An arginine, set in a helix just past a glycine and a proline, is the most distinctive residue of this site, offering both a positive charge and a long stem to pack against. It belongs to the NifU N-terminal domain of a bacterial protein from the NIF system of iron-sulfur cluster assembly.

Target sequence: MISLYQERILDYYRNPRNRGTLSSPDFSSGMVNPSCGDAVSIQGTVKGDRVELCLFEGKGCVISQAMASMLTQQVVGKTIADIQNMDAEYMLSLLGMDLGPTRLKCALLPLEALKKGLSELRTESA

Starting binder, a 93-residue minibinder: NRYAGKESLTDEEFEEIFREVEREARRNGLDVKKRFPEFIAMVLELFLSEEQFRQAWEYLGSNPKYRSYFGDNFEQARRDAEADFRALQRRRQ

Co-folded model of the target and the binder:
């Protein structure tokens, strides 16, 4: 019997945590993988230099959607600097499986959307 | 892996693999037509030798049923899968 995905990954895909949108986000951005049409948008709020809330919407393969749900849970309470230092190795360890370059693009899509949103953040001088 | 040590597989062996991928998608409540290209690419990358991998993709392309799952994207899907396969093999060395 061939099983491609751990039960945890399928659970996140079918029962996503942090799926939704915010009415007044501090950051909001989206990314699309043009090769397969996967799309992820990430929104959230920031308090000081830390992510306070993080939600996603999207369409796509099991990997990109499950990773968006997992990532949005992981980043609550982390600093923007810590998030900007997250890389492919971090995302693969969170997923729990190794991937070739094409599937890695699916796994990284939510991280790229998040980093883009955080890099575009216009923090008021307060 | 019951295919380890074999240089080539028969059409029936490829059919068995492909049918199992279809069953796995159904078992998980997923749309077979939408998910087969994703699932089959990963199965072939993870479980086959280089020779078996090439044979599997030739068989997918020549069989109207399986080719139809890819629509117009078959050649791109094959190229992506070949690149992924080479990258994974390099990491295993």
């Amino acid at each position: 019997m061939i099983s491609l995905y751990q039960e945890r990954i399928l659970d996140y895909y079918r029962n996503p945590r942090n799926r939704g949108t915010l009415s007044s986000p501090d950051f909001s951005s989206g990314m699309v993988n043009p090769s397969c049409g996967d799309a992820v948008s990430i929104q959230g709020t920031v308090k000081g230099d830390r992510v306070e809330l993080c939600l996603f919407e999207g369409k796509g393969c099991v990997i990109s959607q499950a990773m968006a749900s997992m990532l949005t849970q992981q980043v609550v309470g982390k600093t923007i600097a810590d998030i900007q230092n997250m890389d492919a190795e971090y995302m693969l360890s969170l997923l729990g499986m190794d991937l070739g370059p094409t599937r890695l693009k699916c796994a990284l899509l939510p991280l790229e959307a998040l980093k883009k949103g955080l890099s575009e953040l216009r923090t008021e001088s307060a | 892996n019951r295919y380890a040590g074999k240089e080539s597989l028969t059409d029936e062996e490829f059919e068995e693999i492909f049918r199992e991928v279809e069953r796995e998608a159904r078992r998980n409540g997923l749309d077979v037509k939408k998910r087969f290209p994703e699932f089959i690419a990963m199965v072939l990358e993870l479980f086959l030798s280089e020779e078996q991998f090439r044979q599997a993709w030739e068989y997918l392309g020549s069989n109207p049923k399986y080719r139809s799952y890819f629509g117009d994207n078959f050649e791109q899907a094959r190229r992506d899968a070949e690149a992924d396969f080479r990258a994974l093999q390099r990491r295993r060395q």

All structures and all effects of sequence changes described here were inferred by computational prediction, not measured.

The arginine is the target's R103. At the start, binder helix 1 lay against the target's M1, I2 and L10, helix 2 against its I2, L4, Y5, I63 and R103, and helix 5 along its D98 to T102. Each round made substitutions in the working design, the best binder so far, and was judged against it.

## Round 1

When E58R and D80E were modeled, the complex was essentially unaffected. Binder E58 had no steady target contact, while D80 packed against the target's T102. Glutamate keeps the charge and adds length, but the variant could not be placed reliably, so its contacts were unknown.

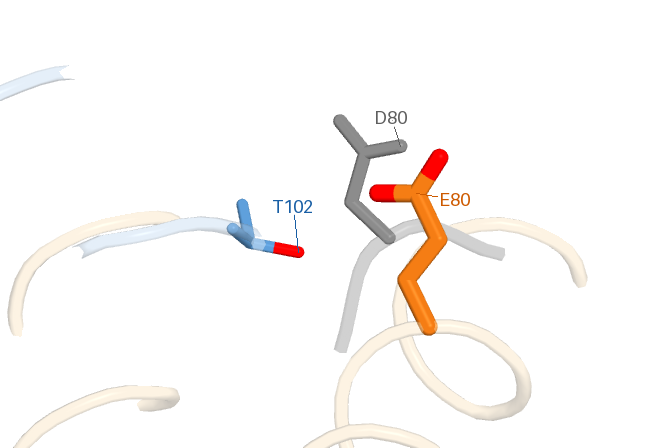
D80E beside target T102, with the old side chain gray, the new one orange and target residues blue. Each close-up shows one of several predicted models, with close polar atoms joined by dashes; the discussion ignores those that don't recur across predictions.

## Round 2

The predicted effect of L30Y and D80E on binding was neutral. L30, in a binder loop, had rested on the target's Y13. A tyrosine could in principle pack ring against ring there, but no trustworthy pose emerged to show it.

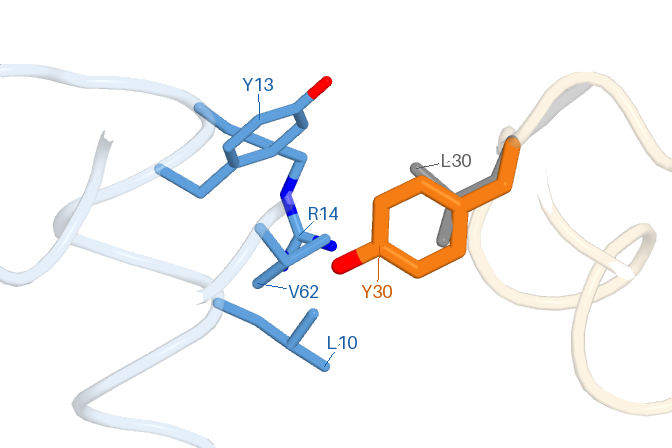
L30Y laid onto the earlier pose, near target L10, Y13, R14 and V62.

## Round 3

The set E38Q, F47A, A87V and R91I was predicted to be unfavorable for binding. Binder E38 had hydrogen-bonded to target Y5, F47 had grazed I2, and A87 had packed on P101. R91 had made a salt bridge with target D98 and a hydrogen bond to the L99 backbone. Isoleucine can do neither, a plausible cost, though the pose was uncertain and the blame could not be assigned.

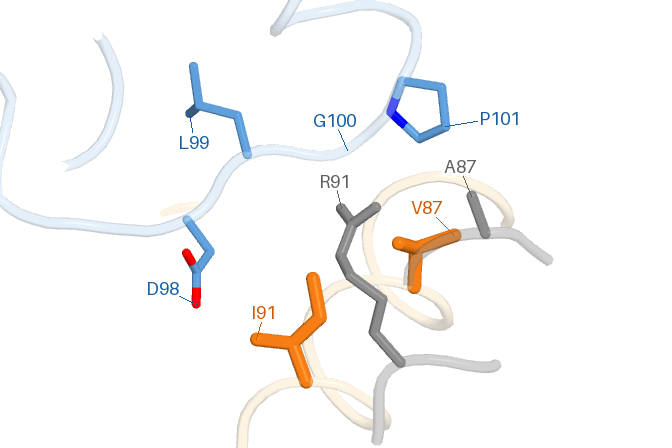
R91I and A87V beside target D98, L99, G100 and P101.

## Round 4

The R35N, M42L, A87V and L88Y variant did essentially nothing to predicted binding. Binder L42 kept methionine's packing on target Y5 and R103 but lost L4 and I63. In return, Y88 hydrogen-bonded to the target backbone at D98 and G100, and binder E45 gained a salt bridge with R103. V87 still met target P101, and position 35 remained marginal. Gains and losses may have canceled.

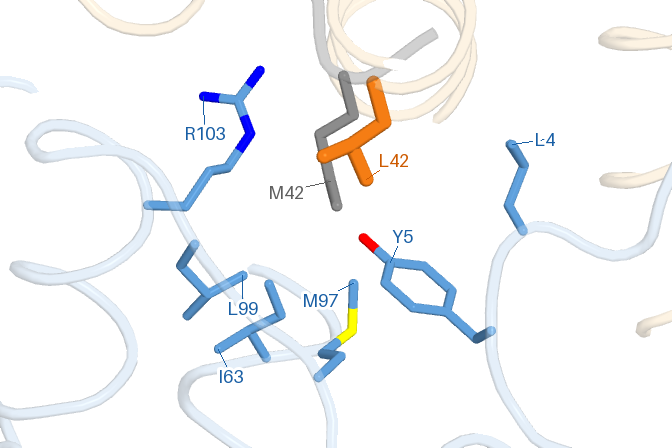
M42L among target L4, Y5, I63, M97, L99 and R103.

## Round 5

Modeling E20D and A87F left the complex about as stable as before. Binder E20 had hydrogen-bonded to the backbone of target M1 and I2, and A87 had touched P101. One side chain shrank and the other grew considerably, but without a dependable pose the contacts could not explain the tie.

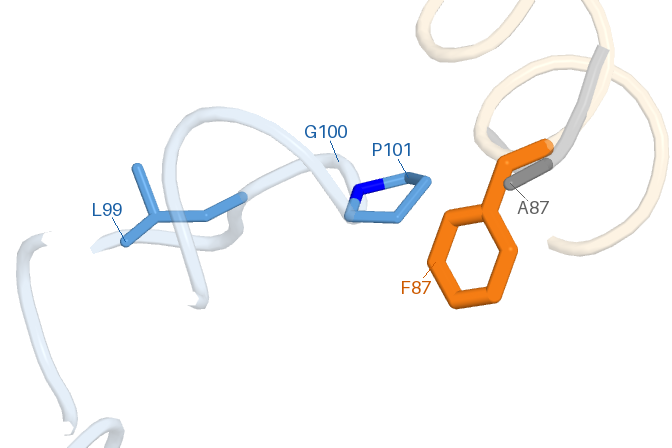
A87F beside target L99, G100 and P101.

## Round 6

L88F and R91I had a negative predicted effect on binding. Binder L88 had packed on target G100, beside the bonds from R91 to D98 and L99. The new pose was unreliable, but both sets containing R91I had now fared worse, suggesting that this acidic, backbone-rich loop prefers a positively charged hydrogen-bond donor.

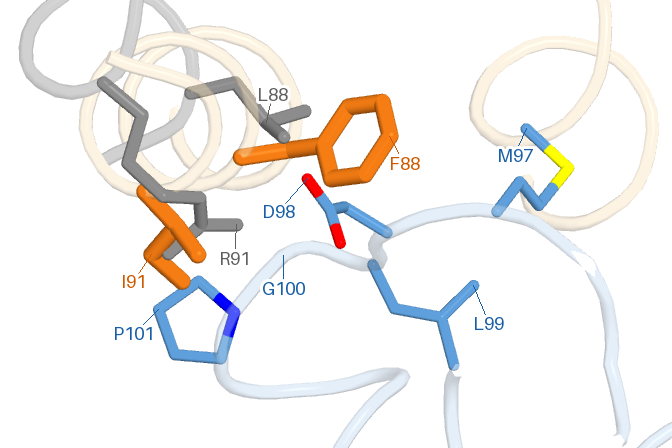
L88F and R91I along the target loop from M97 to P101.

## Round 7

The pair A41S and A83E was predicted to favor binding. Binder position 41 only brushed target R103, before and after. On helix 5, A83 had lacked a steady partner, whereas E83 packed on target P101, probably because its longer carbon stem could reach the proline ring. Some packing was lost elsewhere, including binder D84 on P101. Neither substitution was tested alone, and both entered the working design.

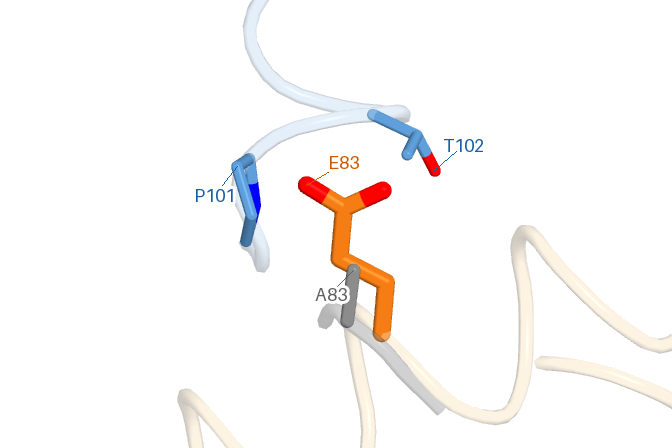
A83E beside target P101 and T102.

## Round 8

What N28R and E38G did to predicted binding was reduce it sharply. In the working design, binder N28 packed on target L10 and hydrogen-bonded to R14, while E38 bonded to Y5 and the V62 backbone and packed on C61. No convincing pose was found. Arginine might repel the target's R14, and glycine both removes the bonding side chain and tends to loosen a helix.

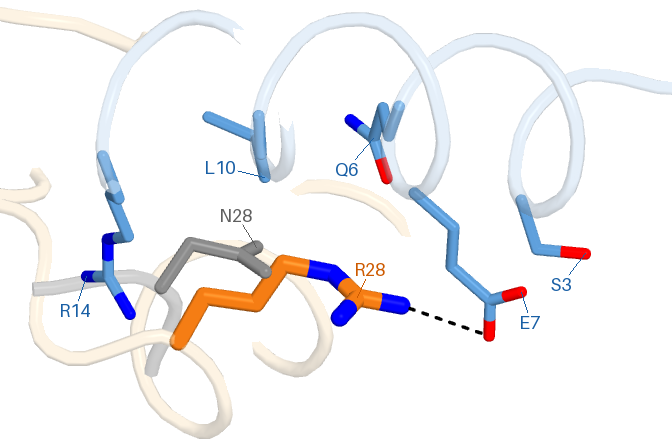
N28R near target S3, Q6, E7, L10 and R14.

## Round 9

When R2N and E45V were modeled, the complex was strongly destabilized. Binder R2 had no steady target contact, but E45 formed a salt bridge with target R103. Valine cannot pair with that charge, making it the likelier cause, although the variant's placement was uncertain.

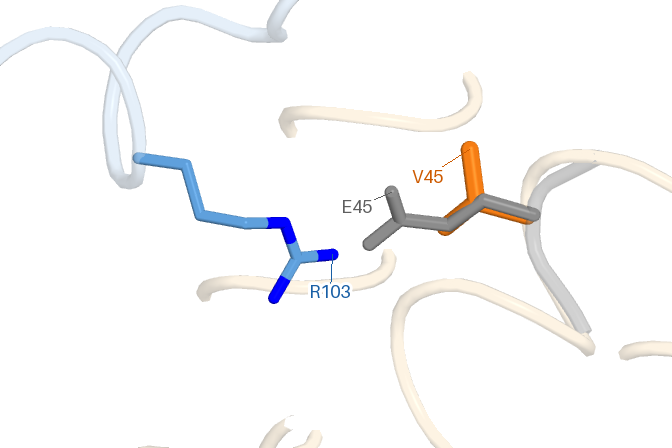
E45V laid onto the earlier pose, facing target R103.

## Round 10

The computed effect of E20F and R35Y on binding was neutral, though the binder shifted. Its Y35 gave up arginine's hydrogen bond to the target's G60 backbone, instead bonding to Q6 and packing on L10. Binder F20 lost glutamate's packing on target I2, and F39 moved from target L4 and Y5 to Q6 and I9. The variant apparently traded one set of contacts for a comparable one.

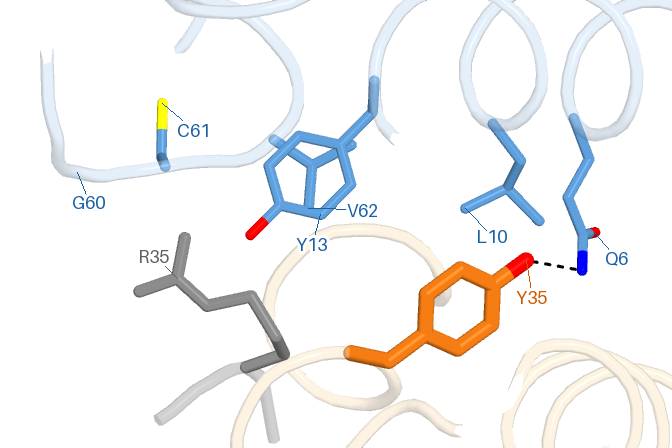
R35Y among target Q6, L10, Y13, G60, C61 and V62.

## Round 11

The set R2Y, M42V, D84F and R91N was predicted to be highly unfavorable for binding. Binder R2 had no steady partner, but M42 had packed on target Y5 and R103, D84 had hydrogen-bonded to the side chain and backbone of T102, and R91 had paired with D98. Valine is shorter, phenylalanine cannot make those bonds, and asparagine is uncharged. With no reliable pose, any of these could have been responsible.

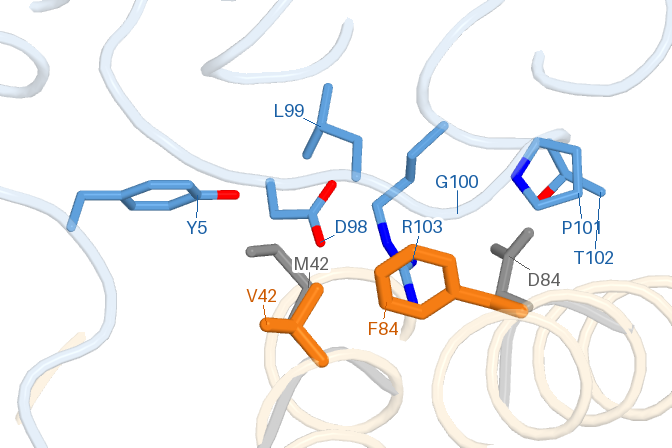
D84F and M42V laid onto the earlier pose, near target Y5 and D98 to R103.

## Round 12

The E20H, E38Y, F39M and S41A variant made essentially no difference to predicted binding. The binder moved, and its Y38 left glutamate's partners, target Y5, C61 and V62, for C36, T102, R103 and C106. Binder H20 and M39 held no steady contacts, and A41 only skimmed target R103. The tyrosine's new packing may have offset the losses.

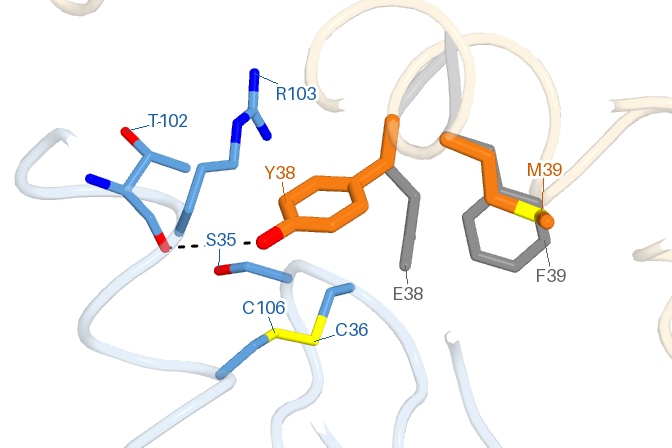
E38Y and F39M with the old binder laid onto the new pose, near target S35, C36, T102, R103 and C106.

## Round 13

Modeling E24F, P37S, E38D and D80E destabilized the complex. Binder D38 kept only a backbone hydrogen bond with target Y5, perhaps being too short to reach C61 and V62 as well. Binder position 24 switched from target L4 to L10, S37 barely reached R103, and E80 stayed on T102. Binder E83 also lost its packing on target P101, so the cause may have been shared.

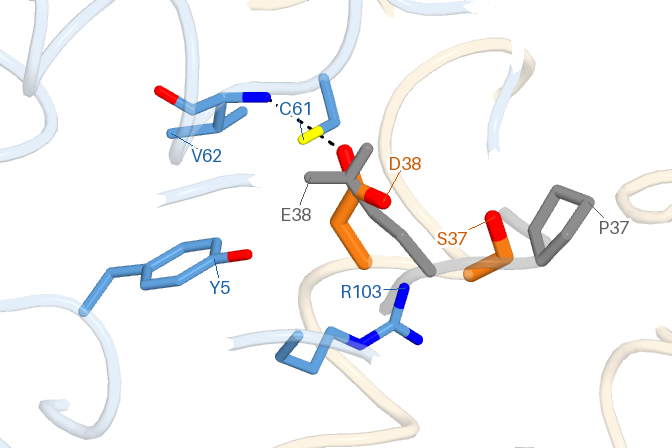
E38D and P37S near target Y5, C61, V62 and R103.

## Round 14

Y3W and E83Y had a neutral predicted effect on binding. Binder W3 only grazed target I2, while Y83 packed on P101 as glutamate had. This suggested that position 83 needs reach more than charge.

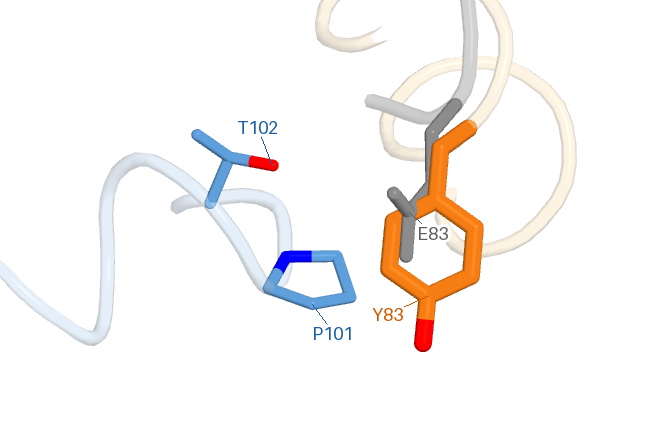
E83Y beside target P101 and T102.

## Round 15

The pair L30F and E45M was predicted to be very unfavorable for binding. Binder L30 had packed on target Y13, and E45 had paired with R103. The pose was doubtful, but a ring at position 30 had been tolerated in round 2, which pointed toward position 45. Methionine offers length without the negative charge.

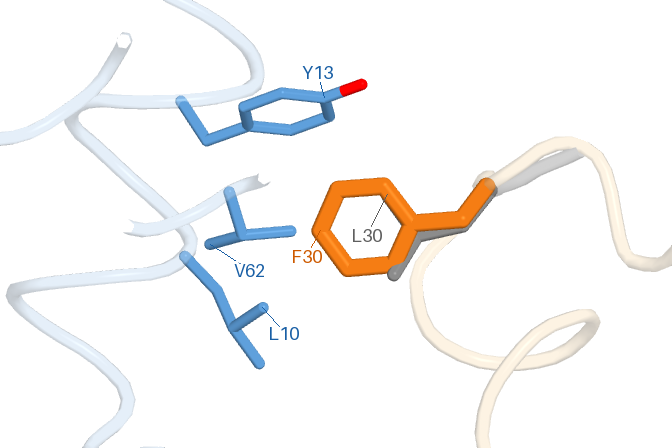
L30F laid onto the earlier pose, near target L10, Y13 and V62.

## Round 16

What E15D and R35Y did to predicted binding was improve it. Binder position 15 made no steady target contact in either form. The pose shifted, with binder Y35 packing on target L10 and K34 taking over the bond to the G60 backbone. A ring suits a leucine surface, but R35Y had only tied when paired with E20F, so its benefit may depend on context. Both substitutions were carried forward.

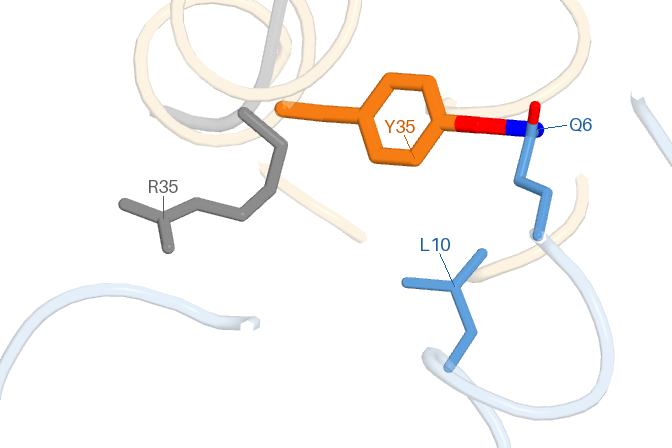
R35Y with the old binder laid onto the new pose, near target Q6 and L10.

## Round 17

When K34E, V43A, F47N and E58D were modeled, the complex was greatly stabilized, and the binder shifted again. F47 had rested on target M1, whereas N47 packed on I2 and S3 and hydrogen-bonded to the S3 backbone. Binder position 43 moved from target I2 to L4, and E20 gained a bond to the I2 backbone. Binder E34 lost the bond to target G60, and D58 had no steady partner. Smaller side chains at 43 and 47 may have let the target's N-terminus settle against helix 2, though no substitution was isolated. All four joined the working design.

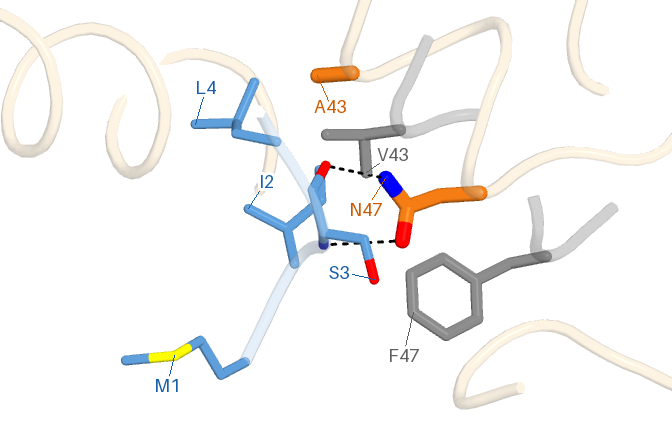
F47N and V43A against target M1, I2, S3 and L4.

## Round 18

The predicted effect of F39W and E45D on binding was strongly negative. Binder F39 had packed on target Y5, but W39 found no steady partner, and D45 left R103 and merely brushed S3. In the shifted pose, binder E20 and E24 also lost target I2 and L4. Either the bulkier ring or the shorter acid could have upset the fit.

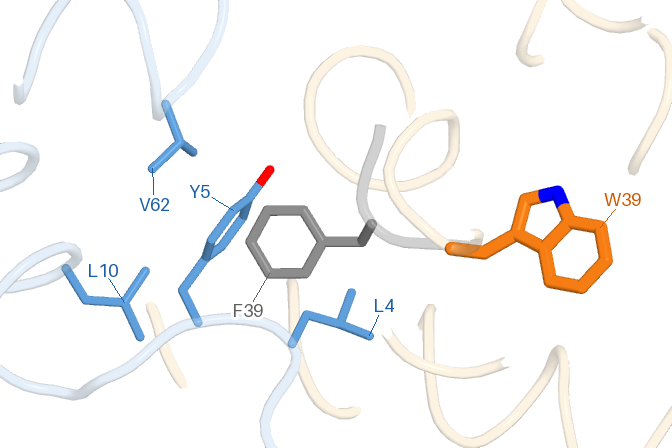
F39W near target L4, Y5, L10 and V62.

## Round 19

The pair E45D and E83D was predicted to be highly unfavorable for binding. Binder D45 kept the salt bridge with target R103, but D83 lost glutamate's packing on P101 and T102. The binder shifted, breaking the bonds from its E20 to target I2 and from its E38 to Y5. Both charges were preserved, so side-chain length probably mattered.

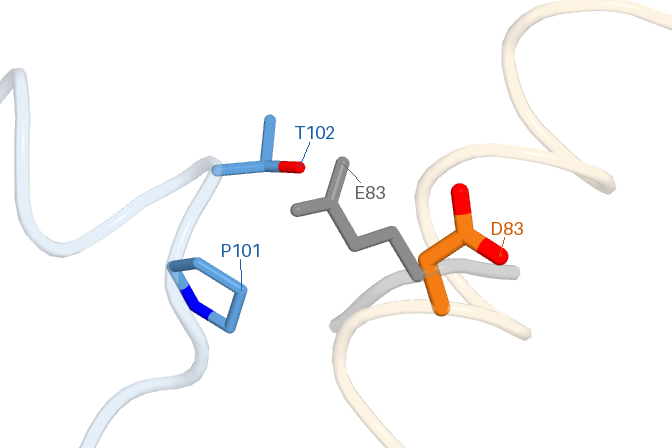
E83D beside target P101 and T102.

## The final design

The best design came from round 17 and carried E15D, K34E, R35Y, A41S, V43A, F47N, E58D and A83E. It had a confidently modeled interface and was predicted to bind far better than the start.

Final sequence: NRYAGKESLTDEEFDEIFREVEREARRNGLDVKEYFPEFISMALELNLSEEQFRQAWDYLGSNPKYRSYFGDNFEQARRDAEEDFRALQRRRQ

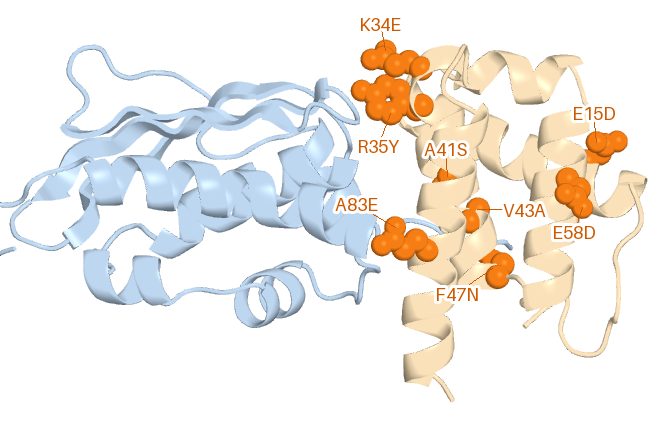
The final complex, with the target pale blue, the binder pale orange and the side chains that differ from the start as orange spheres.

## What the target wants

Around the target's R103 and the loop before it, the predictions favor glutamate at binder position 45 for the salt bridge, a side chain at 83 long enough to reach P101, aspartate at 84 to bond with T102, and arginine at 91 to pair with D98.

At the target's N-terminus, they favor hydrophobic packing on L4 and Y5 from binder M42, with F39 also on Y5 and a small A43 on L4, plus backbone hydrogen bonds from E20 to I2 and from N47 to S3. Binder E38 links target Y5 with V62, and Y35 finally settled on target Y13, packing and hydrogen-bonding there.

The predictions argue against removing the charge at binder position 45 or 91, shortening the glutamates at 38, 45 or 83, and perhaps enlarging F39. Because substitutions always came in groups, each of these preferences remains an inference.